Target, an acylphosphatase from Methanomicrobiales: MERITAIARGRVQGVGYRHFVETCARATGVHGYVKNLPDGSVEMVAESSPASLSDFIRYAHARDNPGIHVEQIDVSPGPATGEYRGFRVEW

Starting antibody Fv, with heavy (HC) and light (LC) chains each numbered sequentially: VH: EVQLVESGGGLVQPGGSLRLSCAASGFTLSSRFIHWVRQAPGKGLEWVARIIPASGNTRYADSVKGRFTISADTSKNTAYLQMNSLRAEDTAVYYCAKRADVDFNPSLGVWGQGTLVTVSS VL: DIQMTQSPSSLSASVGDRVTITCRASQDLRLLDFIFLAWYQQKPGKAPKLLIYWADKLQSGVPSRFSGSGSGTDFTLTISSLQPEDFATYYCQQQVRQPYTFGQGTKVEIK

The two are predicted to dock like this:
């Protein structure tokens, strides 16, 4: 089990991105959260197997969603804590 | 031009405290991840801490956890390393570094010149 | 913690030589379809400089005589034709799991 902390930048707030990320998390079985940040970016924390994390991050680019434009995702890998029981959208 | 400039190093007694600053220019601090890396005289590099200034998310090496605090003041475009309960083994040049701008690349692309901390008993 | 072991600890070489430095990780460094292994160059009294990321990708502005290779746990930095400005200490670093550990360093000296 691995964990990533990721920051998505671009046209990612006010465009349905957090709910899209939640859908990606449910489809890949990833636990954690997604949250808007004051600077206009979006923070994601995800815990799962390495394979599920790779799928989750690939989908989180939202390439088929014309209202969302992810310019960059910065990642900080780290050990999983097991603290998450699901995936939450935080407000 | 993207730059990081460390300051605040000096001589301090064991058990003392020191605050290092990392002033960023040419980019907005909140848009990037900032690390501290240290190097004892004649030794290799040791990762110390990382902050995500946008969220305040922090991580520390075990050797400094509980004694050091990394922080950021985005209004001053500056990151900090508060070092408490200093020990002789904390003697090092302290670098701040910014991750590279390429997507999915956590490598340290921009480094400051370093500031020397000497903990002398 | 992931331990990073470099070899050799030092070497002597002449300008024009092919130089090979190895780095071994105690765990696989693959995550998110990338290998989180970087190489840095450091000259005396200076900050480190990023050379290679993702094990084999050249950082912008780094001469093409530098190359990286490897997978899993075993990695190599190669300098195909050593230049006078390449005499330095080289460090590998993993960034797949905190703490983001460095190798001990390899000092490349003039023969």

All structures and binding outcomes here are computed, and none has been tested by experiment.

## Variant 1

LC Q98, in CDR-L3, hydrogen-bonds to S76 on a target strand. What does LC Q98E do to the starting design?

Result: The substitution is predicted to improve binding greatly, and this variant becomes the reference. LC E98 forms a salt bridge with target R3, while LC V96 gains a backbone hydrogen bond to target G78. Glutamate keeps the shape of glutamine, so the added charge pairing is the likely benefit.

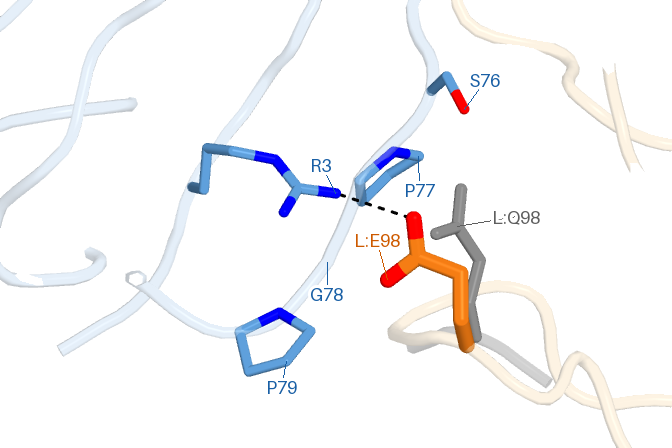
LC Q98E near target R3, S76 and G78, with the old side chain gray, the new one orange and target residues blue. Here and below, any dashes link polar atoms that lie close in one sampled model; the text counts only contacts that most of the models share.

## Variant 2

LC Y100, also in CDR-L3, hydrogen-bonds to target S76 and the backbone of P77. How does a glutamate fare here, as LC Y100E?

Result: The modelled interaction gets much weaker, so the reference stands. LC E100 hardly reaches either residue. It is probably too short to stand in for tyrosine, and it has no positive partner here.

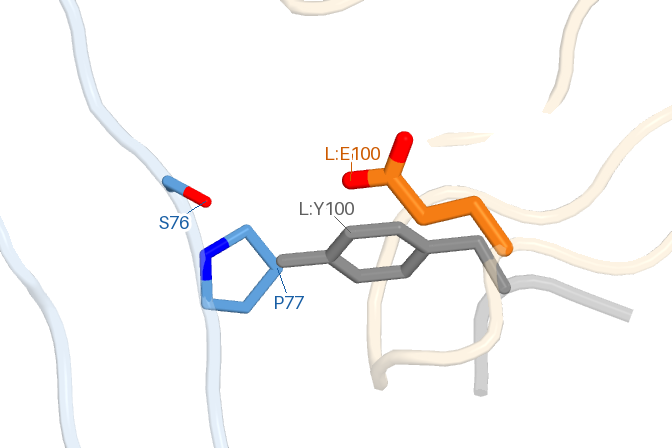
LC Y100E beside target S76 and P77.

## Variant 3

HC S30, in CDR-H1, makes a backbone hydrogen bond to target R9. HC S55, in CDR-H2, rests against target L37 and hydrogen-bonds to E43. What follows from combining HC S30H and HC S55G?

Result: This is a far poorer predicted binder, and neither substitution is kept. HC H30 lies against target loop residue D39, while HC G55 has no side chain to engage L37 or E43. The pair alone cannot show which change costs more.

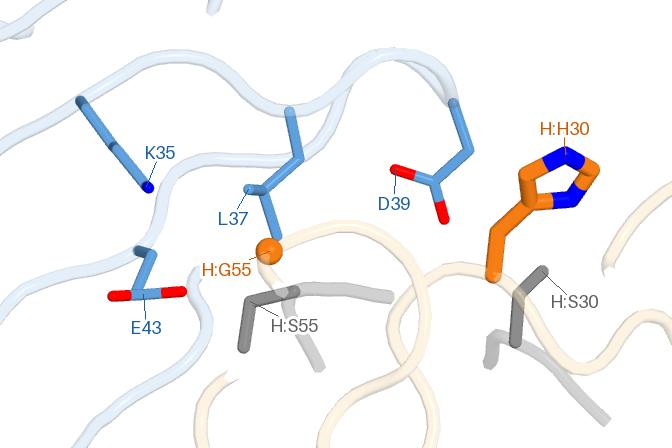
HC S30H and HC S55G with target K35, L37, D39 and E43.

## Variant 4

HC F33, in CDR-H1, covers target strand residues I7, D74, V75 and S76. LC D33, in CDR-L1, forms a salt bridge with R58 on a target helix. What happens with HC F33Y plus LC D33R?

Result: Predicted binding falls sharply, and the reference is unchanged. HC Y33 hydrogen-bonds to the backbone of target T5 and D74 but leaves V75. LC R33 pairs with target D55 yet sits close to R58. Repulsion there is plausible, though the tyrosine could also be responsible.

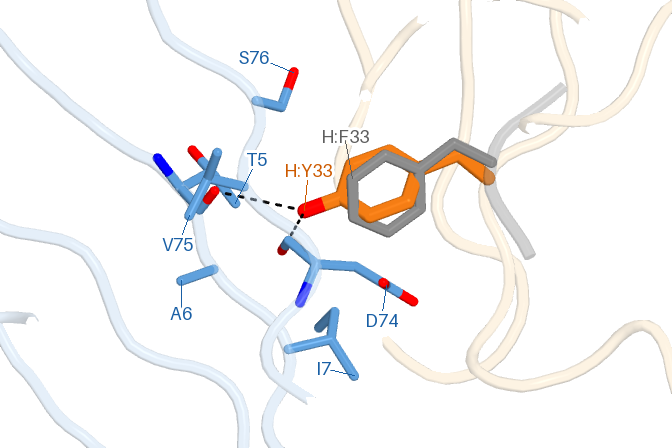
HC F33Y among target T5, I7, D74, V75 and S76.

## Variant 5

HC S31, in CDR-H1, bonds to target R9 through its backbone, while LC Y100 bonds to target S76 and P77. What is the effect of removing their hydroxyls with HC S31A and LC Y100F?

Result: The pair is predicted to impair binding severely and is discarded. HC A31 preserves the bond to R9, but LC F100 only grazes S76 and P77. This suggests that the tyrosine hydroxyl matters, consistent with variant 2, although its loss is not tested alone.

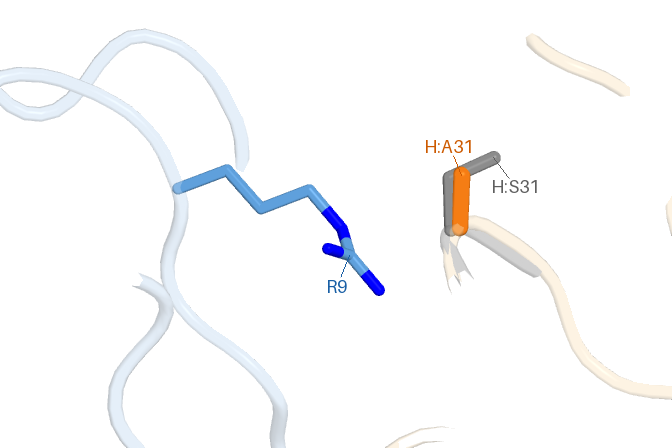
HC S31A next to target R9.

## Variant 6

LC E98 pairs with target R3 in the reference. How does the uncharged side chain of LC E98M compare?

Result: The variant is a much poorer predicted binder, and glutamate stays. No reliable binding arrangement emerges, so new contacts cannot be described. Methionine offers neither glutamate's charge nor glutamine's hydrogen bonding, which may explain the loss.

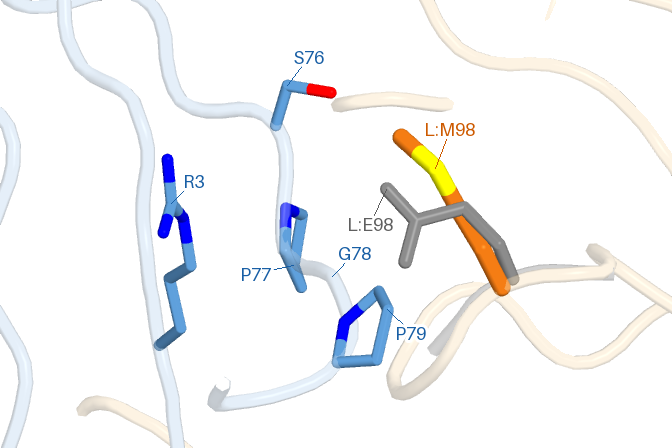
LC E98M with target R3 and S76 through P79.

## Variant 7

HC S55 touches target L37 and hydrogen-bonds to E43. What does HC S55G do by itself?

Result: The modelled interaction gets weaker, so serine is retained. Glycine makes little contact with either residue, and the missing bond to E43 is a likely cause. The decline is smaller than in variant 3, suggesting that HC S30H adds a penalty in that combination.

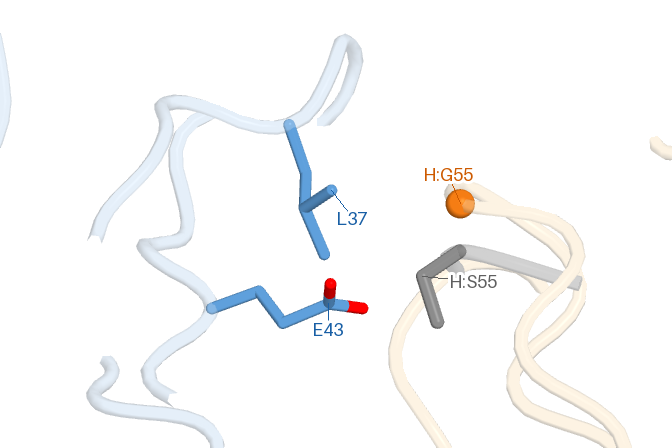
HC S55G beside target L37 and E43.

## Variant 8

HC R32, in CDR-H1, lies close to another positive residue, target R9. Does HC R32L change the picture?

Result: Predicted binding is about the same, and the reference remains. HC L32 removes the like-charge pairing but only brushes target I7 and R9. Any repulsion may be mild, or its relief may be offset by nearby shifts in contact.

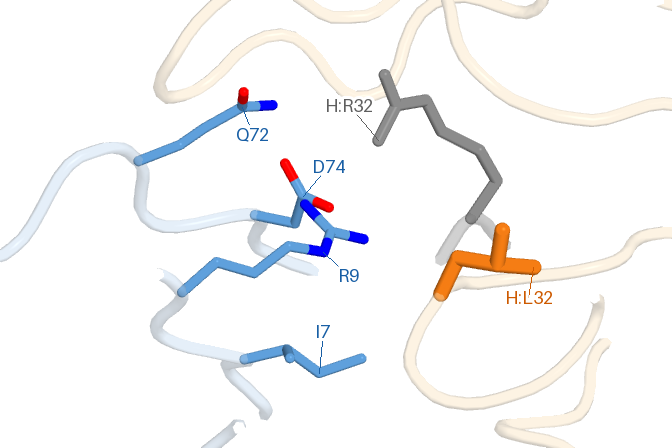
HC R32L near target I7, R9, Q72 and D74.

## Variant 9

HC D101, in CDR-H3, makes a backbone hydrogen bond to target Q72. What comes of HC D101S?

Result: The substitution leaves the modelled interaction essentially unchanged and is not adopted. HC S101 has little contact with Q72, so that bond appears dispensable or readily compensated.

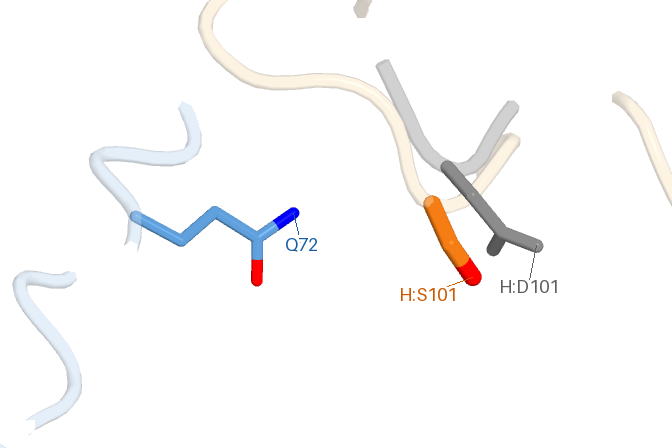
HC D101S beside target Q72.

## Variant 10

Consider again HC S55, which meets target L37 and bonds to E43. How does HC S55T, with a hydroxyl and an added methyl, perform?

Result: Threonine is predicted to impair binding greatly, and serine stays. HC T55 presses against L37 and E43 without forming the hydrogen bond. Its branch may keep the hydroxyl from pointing at E43. Glycine also loses this bond, but the contacts do not clearly explain why threonine fares worse.

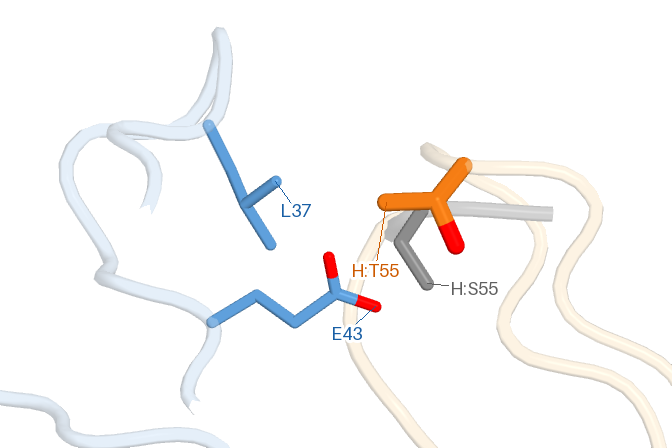
HC S55T with target L37 and E43.

## Variant 11

LC L31, in CDR-L1, sits against target P50, in a helix, and P77, in a strand. What does the small, polar substitution LC L31S do?

Result: A far poorer predicted binder results, leaving the reference in place. LC S31 hydrogen-bonds to target E2 but gives up the prolines, and neighboring LC L32 loses target I57. An exposed hydrogen bond probably cannot repay the lost hydrophobic packing.

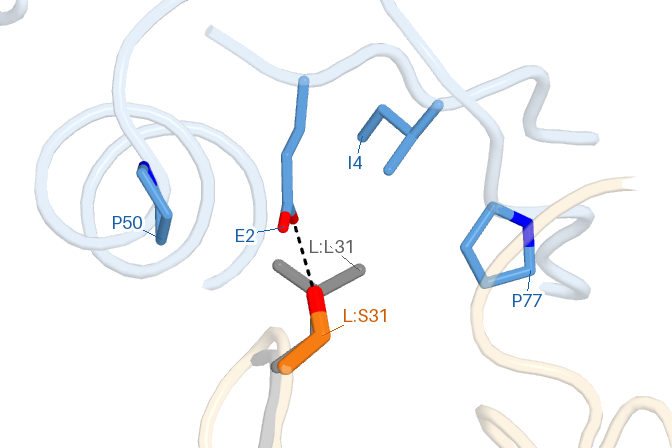
LC L31S among target E2, I4, P50 and P77.

## Variant 12

In CDR-H3, HC A100 has no persistent target contact, while HC F104 lies between target helix residues I57 and H61 and strand residues I73 and V75. How do HC A100P and HC F104L fare together?

Result: The modelled interaction gets stronger, and both substitutions join LC Q98E in the new reference. HC L104 keeps the same packing partners and adds a backbone-to-backbone hydrogen bond with I73. HC P100 only skims target Q72. Leucine may let the loop settle closer, and proline may stiffen it, but their contributions cannot be separated.

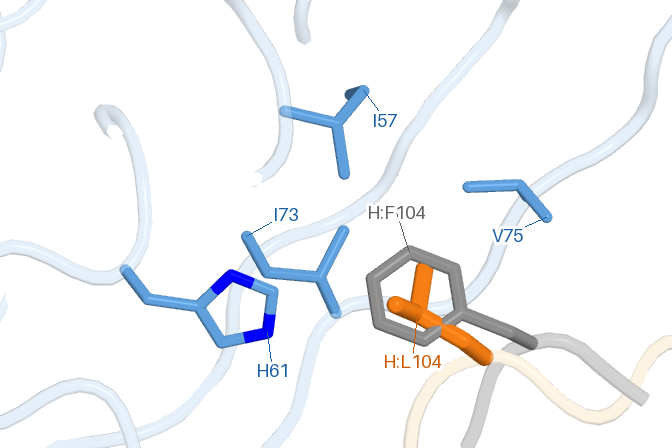
HC F104L with target I57, H61, I73 and V75.

## Variant 13

HC F33 now covers target T5, I7, D74, V75 and S76. LC Y100 bonds to target S76 and P77 and also leans on that proline. What is the effect of HC F33V with LC Y100W?

Result: Predicted binding drops steeply, and both are rejected. The complex has no dependable modelled arrangement. Valine may cover too little of the sheet, and tryptophan is bulkier and lacks the hydroxyl; either or both could be at fault.

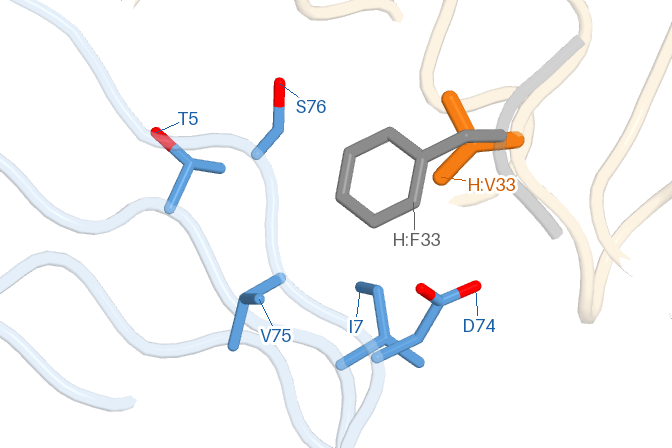
HC F33V, laid onto the earlier design's pose, near target T5, I7 and D74 through S76.

## Variant 14

HC R99, in CDR-H3, lies against target D74, forms a salt bridge with it and hydrogen-bonds to the backbone of V75. What does HC R99H do?

Result: This is a better predicted binder and becomes the reference. HC H99 still contacts D74, now with a hydrogen bond. HC P106 gains packing against target V75, as does LC L31 against target I4, although LC F36 loses V75. The compact ring may allow a closer fit that outweighs the salt bridge.

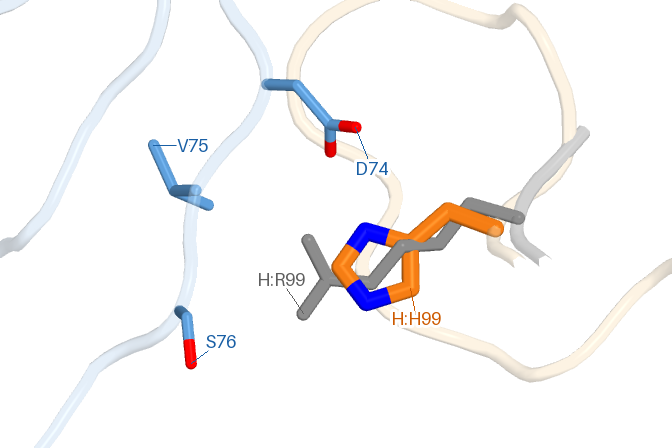
HC R99H beside target D74, V75 and S76.

## Variant 15

HC L104 nestles among target I57, H61, I73 and V75 and bonds to the I73 backbone. LC V96, in CDR-L3, only brushes target P77 and G78. What happens with HC L104K and LC V96P?

Result: Together they are predicted to impair binding heavily, so the reference holds. HC K104 loses the packing and the backbone bond, while LC P96 remains peripheral. A charge probably suits this largely hydrophobic site poorly, though proline could also distort CDR-L3.

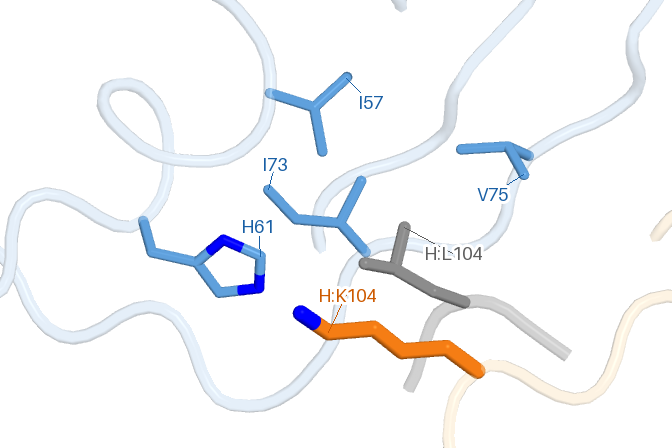
HC L104K near target I57, H61, I73 and V75.

## The resulting design

The best design overall is variant 14, carrying LC Q98E and HC R99H, A100P and F104L. It is a far better predicted binder than the start, with a confidently modelled interface.

Final sequence: VH: EVQLVESGGGLVQPGGSLRLSCAASGFTLSSRFIHWVRQAPGKGLEWVARIIPASGNTRYADSVKGRFTISADTSKNTAYLQMNSLRAEDTAVYYCAKHPDVDLNPSLGVWGQGTLVTVSS VL: DIQMTQSPSSLSASVGDRVTITCRASQDLRLLDFIFLAWYQQKPGKAPKLLIYWADKLQSGVPSRFSGSGSGTDFTLTISSLQPEDFATYYCQQQVREPYTFGQGTKVEIK

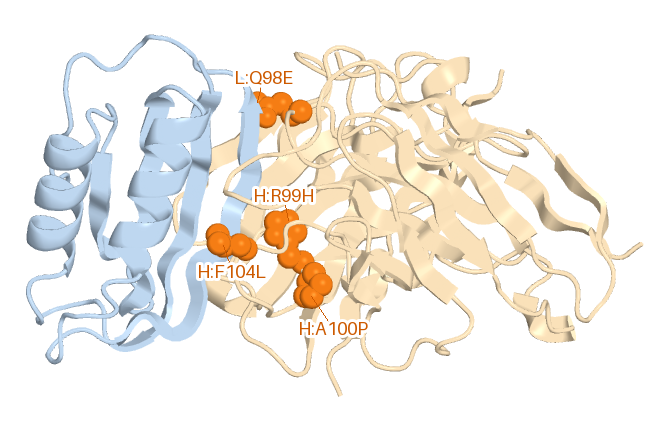
The final complex, with the target pale blue, the binder pale orange and side chains that differ from the start as orange spheres.

## What this target wants

The predictions favor hydrophobic contact along the target's I73 to P77 strand and the neighboring helix. Leucines at HC 104, LC 31 and LC 32 supply it, while HC F33 covers the adjacent sheet.

Around that core, they favor well-placed polar groups: glutamate at LC 98 for target R3, tyrosine at LC 100 for S76 and P77, serine at HC 55 for E43, and histidine over arginine at HC 99 for D74. The best design also retains LC D33 opposite target R58 and carries HC P100, whose separate value is unknown. HC 32 and HC 101 each tolerate the substitution tried, without predicted gain.

The predictions argue against methionine at LC 98, glutamate at LC 100, serine at LC 31, and glycine or threonine at HC 55. Evidence from paired substitutions also cautions, less firmly, against a positive charge at HC 104 or LC 33 and against replacing HC F33 or removing the hydroxyl of LC Y100.